Design review of an antibody Fv against a bacterial PTS EIIA type-4 domain-containing protein

The starting design was an antibody Fv that sat on a largely helical surface of a bacterial PTS EIIA type-4 domain-containing protein. All structures and binding changes described here were computed, not measured.

Target sequence: MKRKFLIGSHGRLASGLQSSIDILAGMGQALETIDAYVDDSDYTSQIDDFIAGVAADEQGLIFTDLLGGSVNQKMVTAVMNSGKDNIFLITNSNLATLLSLVFLKPGEALTKDEIVTVINESQVQLVDLVPETNSEDDFFD

Starting design: VH: EVQLVESGGGLVKPGGSLKLSCAASGFTFSYYWMSWVRQTPEKRLEWVAMIFVIGGLKYYPDSVKGRFTISRDNAKNTLYLQMSSLRSEDTAMYYCARNKPYGAFAYWGQGTLVTVSS VL: DIQMTQSPASQSASLGESVTITCLASQTVSKNLAWYQQKPGKSPQLLIYAIDKLADGVPSRFSGSGSGTKFSFKISSLQAEDFVSYYCQQGSGFRYTFGGGTKLEIK

Folding the sequences together gives this model.
């Protein structure tokens, strides 16, 4: 089963994520991107074209930058208006989630449970920067 | 200096299990994606597993998916490969490798030999 | 998965000559193409990544080129230590695959 991918964002975050995916995984051009509000163009036709391009035997994954932002809201509206049930919409997207979902089980449809599991495993994380203590110094405690 | 030292190889019968370890030093292990790559007796190089820095994000080729599990312990600077349902085709030298941008493997260990034979 | 067809499988050459090894990918790999050297009894060592970038400490007599699906690796002015094995590798989609290798033998 073929999967199709769209990233939409305020500004150039979408094309920036595509660029990073290309460096890390070499397949950035397999993703469509919408850099909204970088000029006066109307991006809603691009959303509709992507959705129309997802055949009934295919799967669409749409990624947006911010839950409740205008790009996310327009994607939700467009997907709901399409009546299609083979399109998943993910928001608050980060590079780790994108990499993990785009390259998971290539050629196979993803289930809702698989998507949720990957999202939970790819969350933004705080890096612990605590310096290592010398274990010999701790010997007498 | 970057060092990767594999261990845990040996002789095992078909259907058996074996766990490999890779001890890392000379770099901040927790910052790097890590892989296992094997070389068969016919000298073919085959990638067999990759793991991200933190979490359970792991990738495998179809030839080992469901039989091999990669894992890491960042506190111990150690990478692991749990192999089960081993086949004669899994006989190889198993290398631990550090991933690099553009999909390359910058540093390799010396390898540990796994022989799957009756 | 992306198949890598490496040729030739073996090559004879003399000291001071130049040789070219090629790899053909079954589909585009963007810039995720690397070349490795392997000496007998040793692990592979990265020579070139991102098609044409030399890894640290690699002599400039090694070079890479290509785009899309066709890639070349060249050794200029062959030295005695260069008569070993070489592999290409693609790194797209977290599905890494290697060419079949080329053994370079002194004539």

Numbering is sequential along each chain rather than by an antibody scheme. VH W33 lay against target L24 and L99, VH L57 against S100, and VH Y59 against F103. VL F94 reached target A25, L99 and F103, and VL S92 rested on M27. Backbone hydrogen bonds joined VH Y102 to target I23 and VL G93 to A25, while VL S30 hydrogen-bonded to D22. This design was the first baseline.

The variant with VL S to G at position 30, S to K at 92 and R to E at 95 was expected to bind more weakly than the baseline. It had no reliable pose and was dropped. Glycine removed the hydroxyl available to target D22, lysine put a charge beside M27, and the charge near P106 was reversed. Any of these could have hurt.

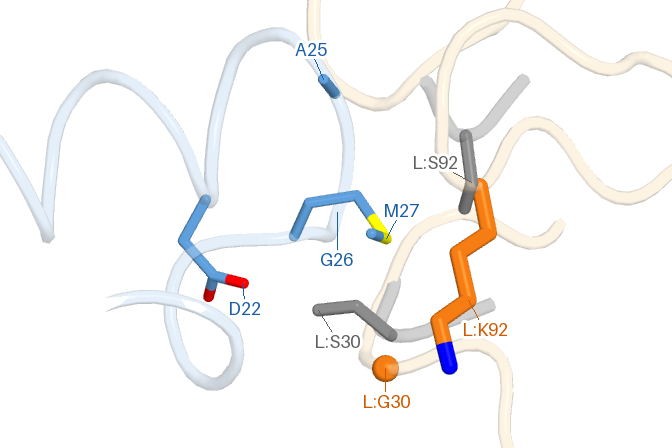
VL S to K at 92 and S to G at 30 near target D22, A25, G26 and M27, with old side chains gray, new ones orange and target residues blue. Throughout, dashed lines are the polar contacts of just the one model drawn; the description keeps to bonds found in a majority of the models.

Predicted affinity went down with VH I to T at position 54 and VL N to R at 32. Again the pose was uncertain, and neither was kept. VH I54 had only grazed target Q125, and VL N32 had skimmed D22 through G26, where arginine may have been too long to fit.

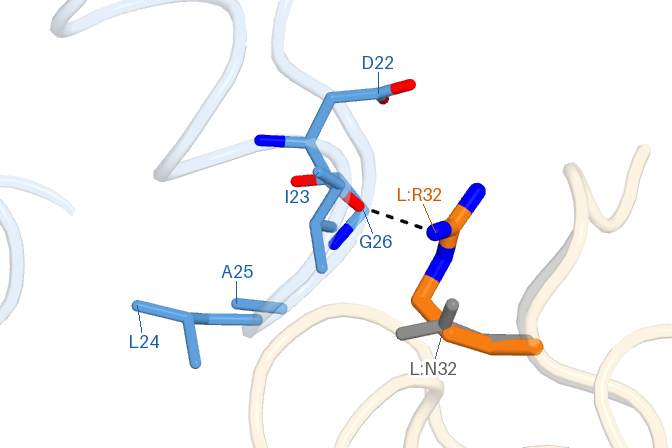
VL N to R at 32, with target D22 through G26.

With VH G to K at position 55 introduced, modelled affinity held steady. Like glycine, lysine only brushed target E121, forming no salt bridge despite the opposite charges. The baseline stayed.

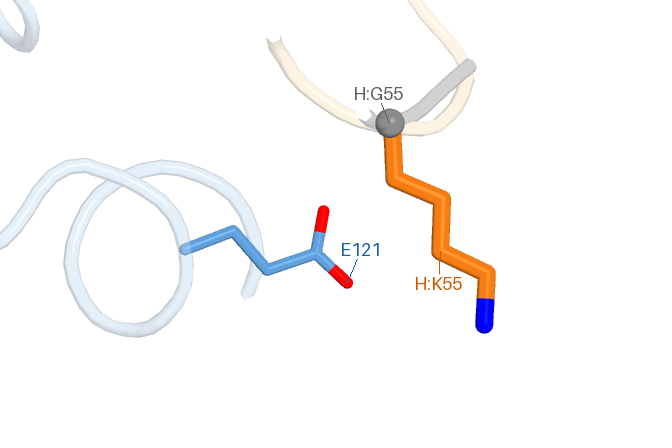
VH G to K at 55 near target E121, with the old binder overlaid on the new pose.

Combining VH Y to G at position 59 with VL F to V at 94 was expected to weaken binding. No dependable pose emerged, and the pair was discarded. Both rings had leaned on target F103, so removing them together probably uncovered much of that hydrophobic patch.

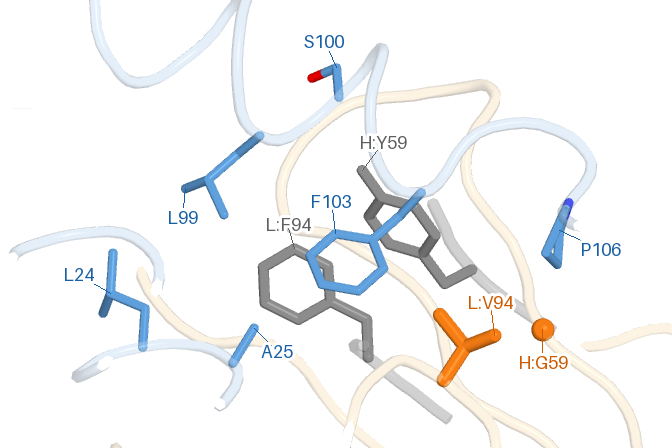
VL F to V at 94 and VH Y to G at 59, with target L24, A25, L99 and F103.

Predicted affinity went up for VH G to L at position 55 with VL S to T at 92. The pose shifted, and leucine packed against target E121, plausibly along the nonpolar part of its side chain. Threonine kept the contact with M27. Their contributions could not be separated, and both entered the baseline.

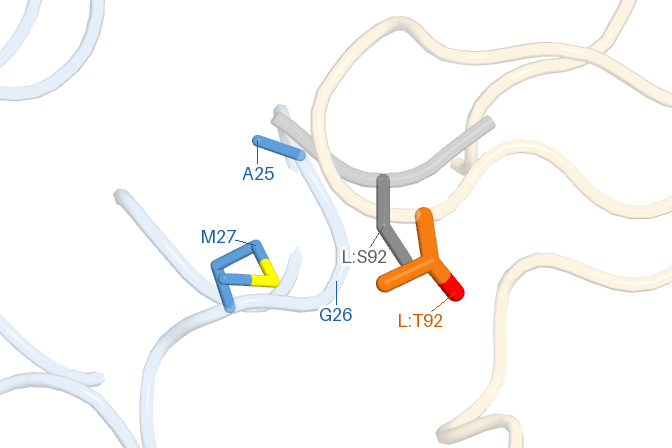
VL S to T at 92, with target A25, G26 and M27.

With VL N to Q at position 32, computed affinity rose. Asparagine had by now been resting on target G26. Glutamine kept that contact, added A25, and hydrogen-bonded to the backbone of D22 and I23. Its extra methylene apparently brought the amide within reach of the main chain. It was carried forward.

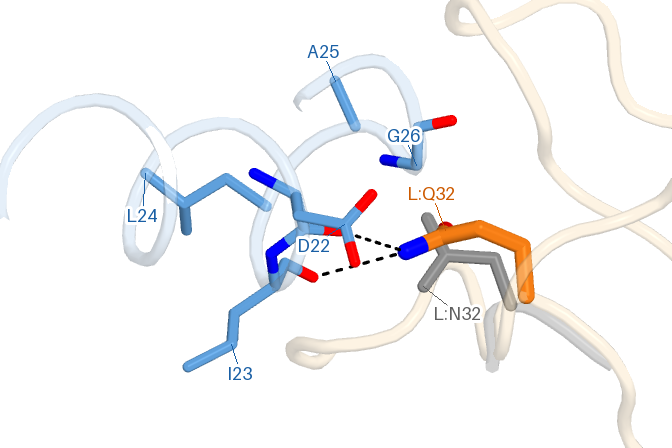
VL N to Q at 32, with target D22 through G26.

The variant with VH L to R at position 55, VH Y to P at 59 and VL F to Y at 94 was predicted to bind less well. In a shifted pose, arginine lost leucine's packing on target V118 and E121. Proline lost both the packing and the hydrogen bond to the F103 backbone that Y59 had by then acquired. VL Y94 kept the phenylalanine's contacts and added L24, so the VH losses seemed the likelier cause. None was retained.

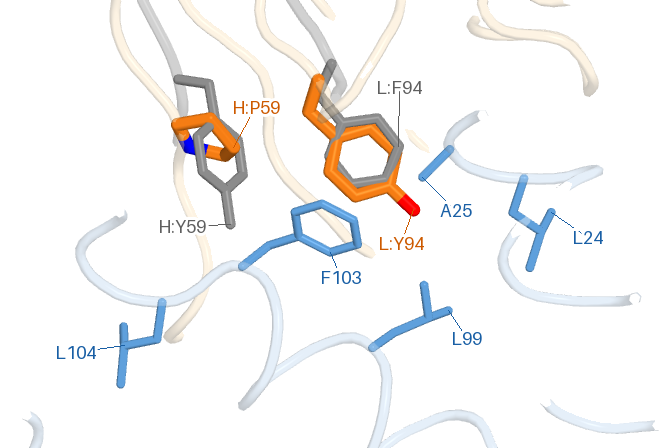
VL F to Y at 94 and VH Y to P at 59, with target L24, A25, L99, F103 and L104.

Predicted affinity dropped with VH I to Q at position 54 and L to H at 55. The aliphatic pair had covered target A96, V118 and E121. After the pose moved, their more polar successors merely grazed Q125 and E121, suggesting that this surface preferred nonpolar partners. The baseline stood.

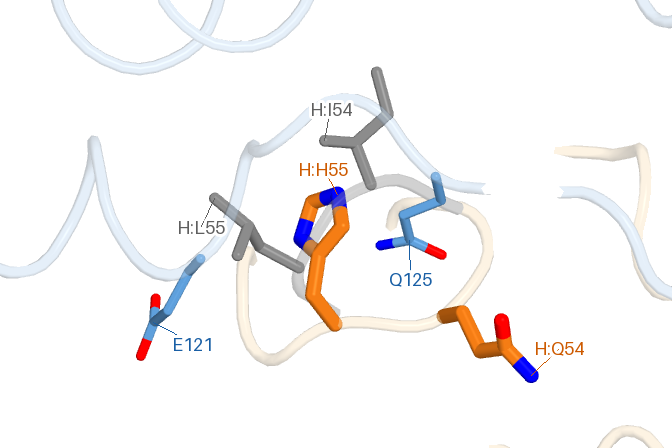
VH I to Q at 54 and L to H at 55 near target E121 and Q125, with the old binder overlaid on the new pose.

With VH F to M at position 52 and L to M at 57, modelled affinity increased. F52 had made no lasting contact, whereas M52 reached target L99. M57 extended the contact with S100 to F103 and L104. Flexible, unbranched side chains may have followed this surface more closely, and both were adopted.

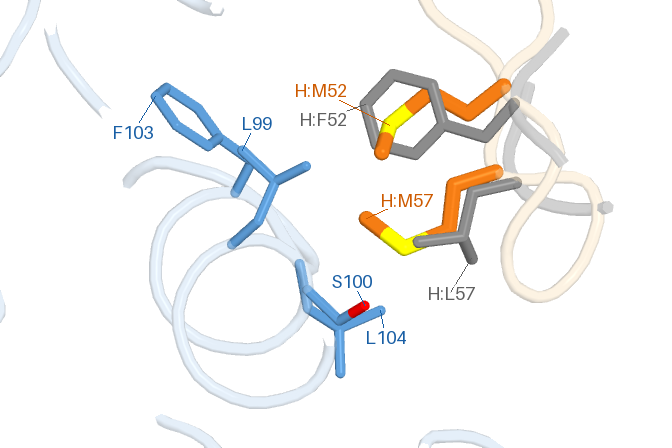
VH L to M at 57 and F to M at 52, with target L99, S100, F103 and L104.

The variant with VH W to N at position 33, VH I to L at 54 and VL V to I at 29 was expected to bind more strongly. Asparagine gave up tryptophan's contacts with target L24 and L99, but VH L54 spread from A96 onto L99 and S100, and VL F94 picked up L24. Position 29 stayed off the target. The new packing may have offset the lost ring, though no replacement was tested alone. All three joined the baseline.

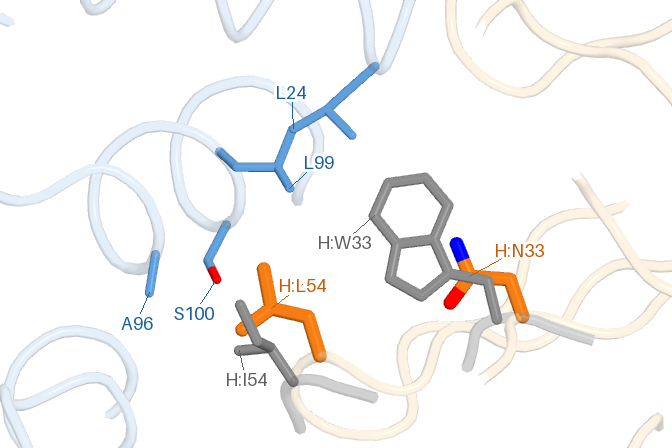
VH I to L at 54 and W to N at 33, with target L24, A96, L99 and S100.

Predicted affinity fell sharply with VH T to N at position 28, VH P to N at 101 and VL F to V at 94. Position 28 made no steady contact either way, and N101 packed on target I23, which proline had only grazed. Valine kept F103 but lost L24, A25 and L99. VH M52 also left L99, VL S30 left G26, and VL Q32 lost its bond to D22. The smaller side chain at 94 was a likely cause, although losing proline could have loosened the VH loop. The variant was set aside.

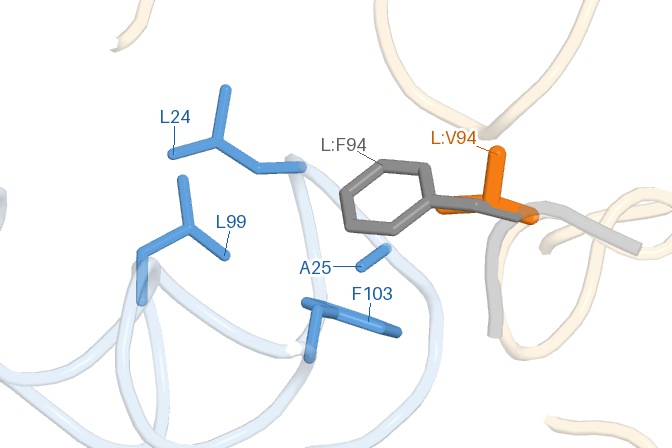
VL F to V at 94, with target L24, A25, L99 and F103.

With VH Y to S at position 102, computed affinity fell steeply. Both the packing and the backbone hydrogen bond with target I23 were lost, suggesting that the ring had held the main chain in place. The pose shifted, costing VH contacts with L99, S100 and F103. New packing of VH Y31 on target F139 and a salt bridge from VH K100 to D141 did not compensate, so tyrosine stayed.

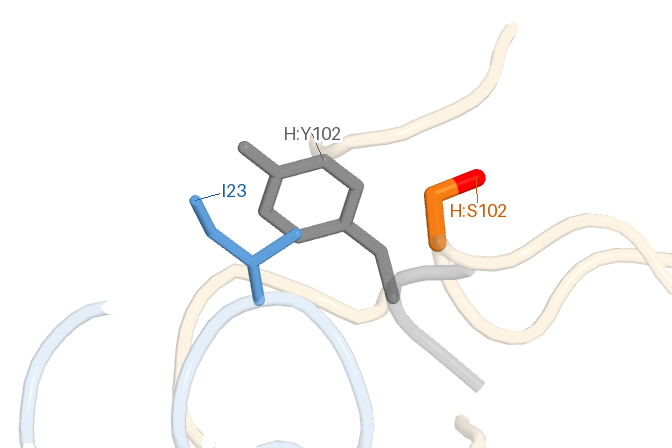
VH Y to S at 102, with target I23.

The variant with VH L to Y at position 55 and VL G to L at 93 was expected to bind far more weakly. It yielded no trustworthy pose and was rejected. Tyrosine may have been too bulky against target V118 and E121, or a side chain at 93 may have disrupted the close backbone pairing with A25.

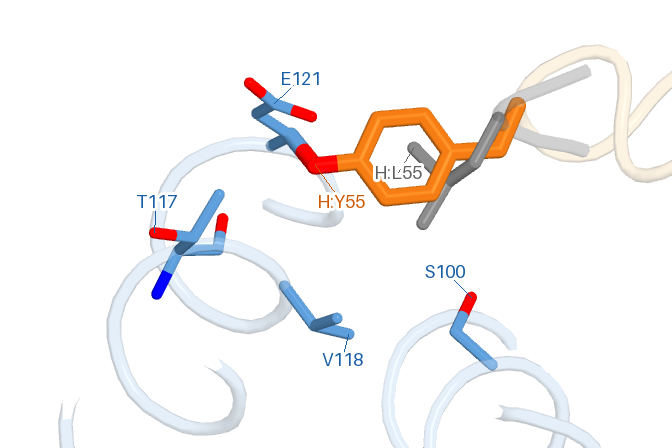
VH L to Y at 55, with target S100, T117, V118 and E121.

Predicted affinity stayed about the same with VH Y to F at position 31. Neither ring held a steady target contact, so the hydroxyl probably mattered little. The baseline was unchanged.

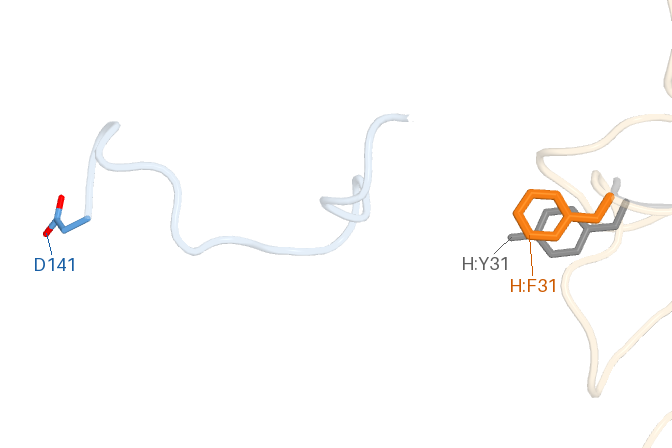
VH Y to F at 31, with target D141.

The best design therefore carried VH N33, M52, L54, L55 and M57, with VL I29, Q32 and T92. Its interface was modelled with confidence, and its predicted binding was far better than at the start.

Final design: VH: EVQLVESGGGLVKPGGSLKLSCAASGFTFSYYNMSWVRQTPEKRLEWVAMIMVLLGMKYYPDSVKGRFTISRDNAKNTLYLQMSSLRSEDTAMYYCARNKPYGAFAYWGQGTLVTVSS VL: DIQMTQSPASQSASLGESVTITCLASQTISKQLAWYQQKPGKSPQLLIYAIDKLADGVPSRFSGSGSGTKFSFKISSLQAEDFVSYYCQQGTGFRYTFGGGTKLEIK

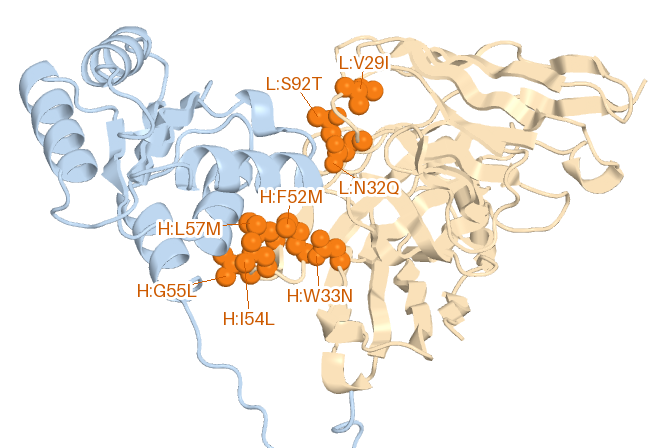
The final complex, with the target pale blue, the binder pale orange and side chains that differ from the start as orange spheres.

Overall, the predictions favored hydrogen bonds along target D22 to A25 combined with nonpolar cover on the neighboring helices. The first came from tyrosine at VH 102, glutamine at VL 32, serine at VL 30 and glycine at VL 93, with threonine at VL 92 against M27. The second came from phenylalanine at VL 94 across L24, A25, L99 and F103, methionine at VH 52 and 57 on L99, S100 and L104, and leucine at VH 54 and 55 on A96, V118 and E121. Tyrosine at VH 59 added a bond to the F103 backbone. The clearest thing to avoid was shrinking VH Y102. On evidence from combined replacements, the predictions also disfavored losing the rings at VH 59 and VL 94, polar side chains in place of the aliphatic pair at VH 54 and 55, and bulk at VL 93.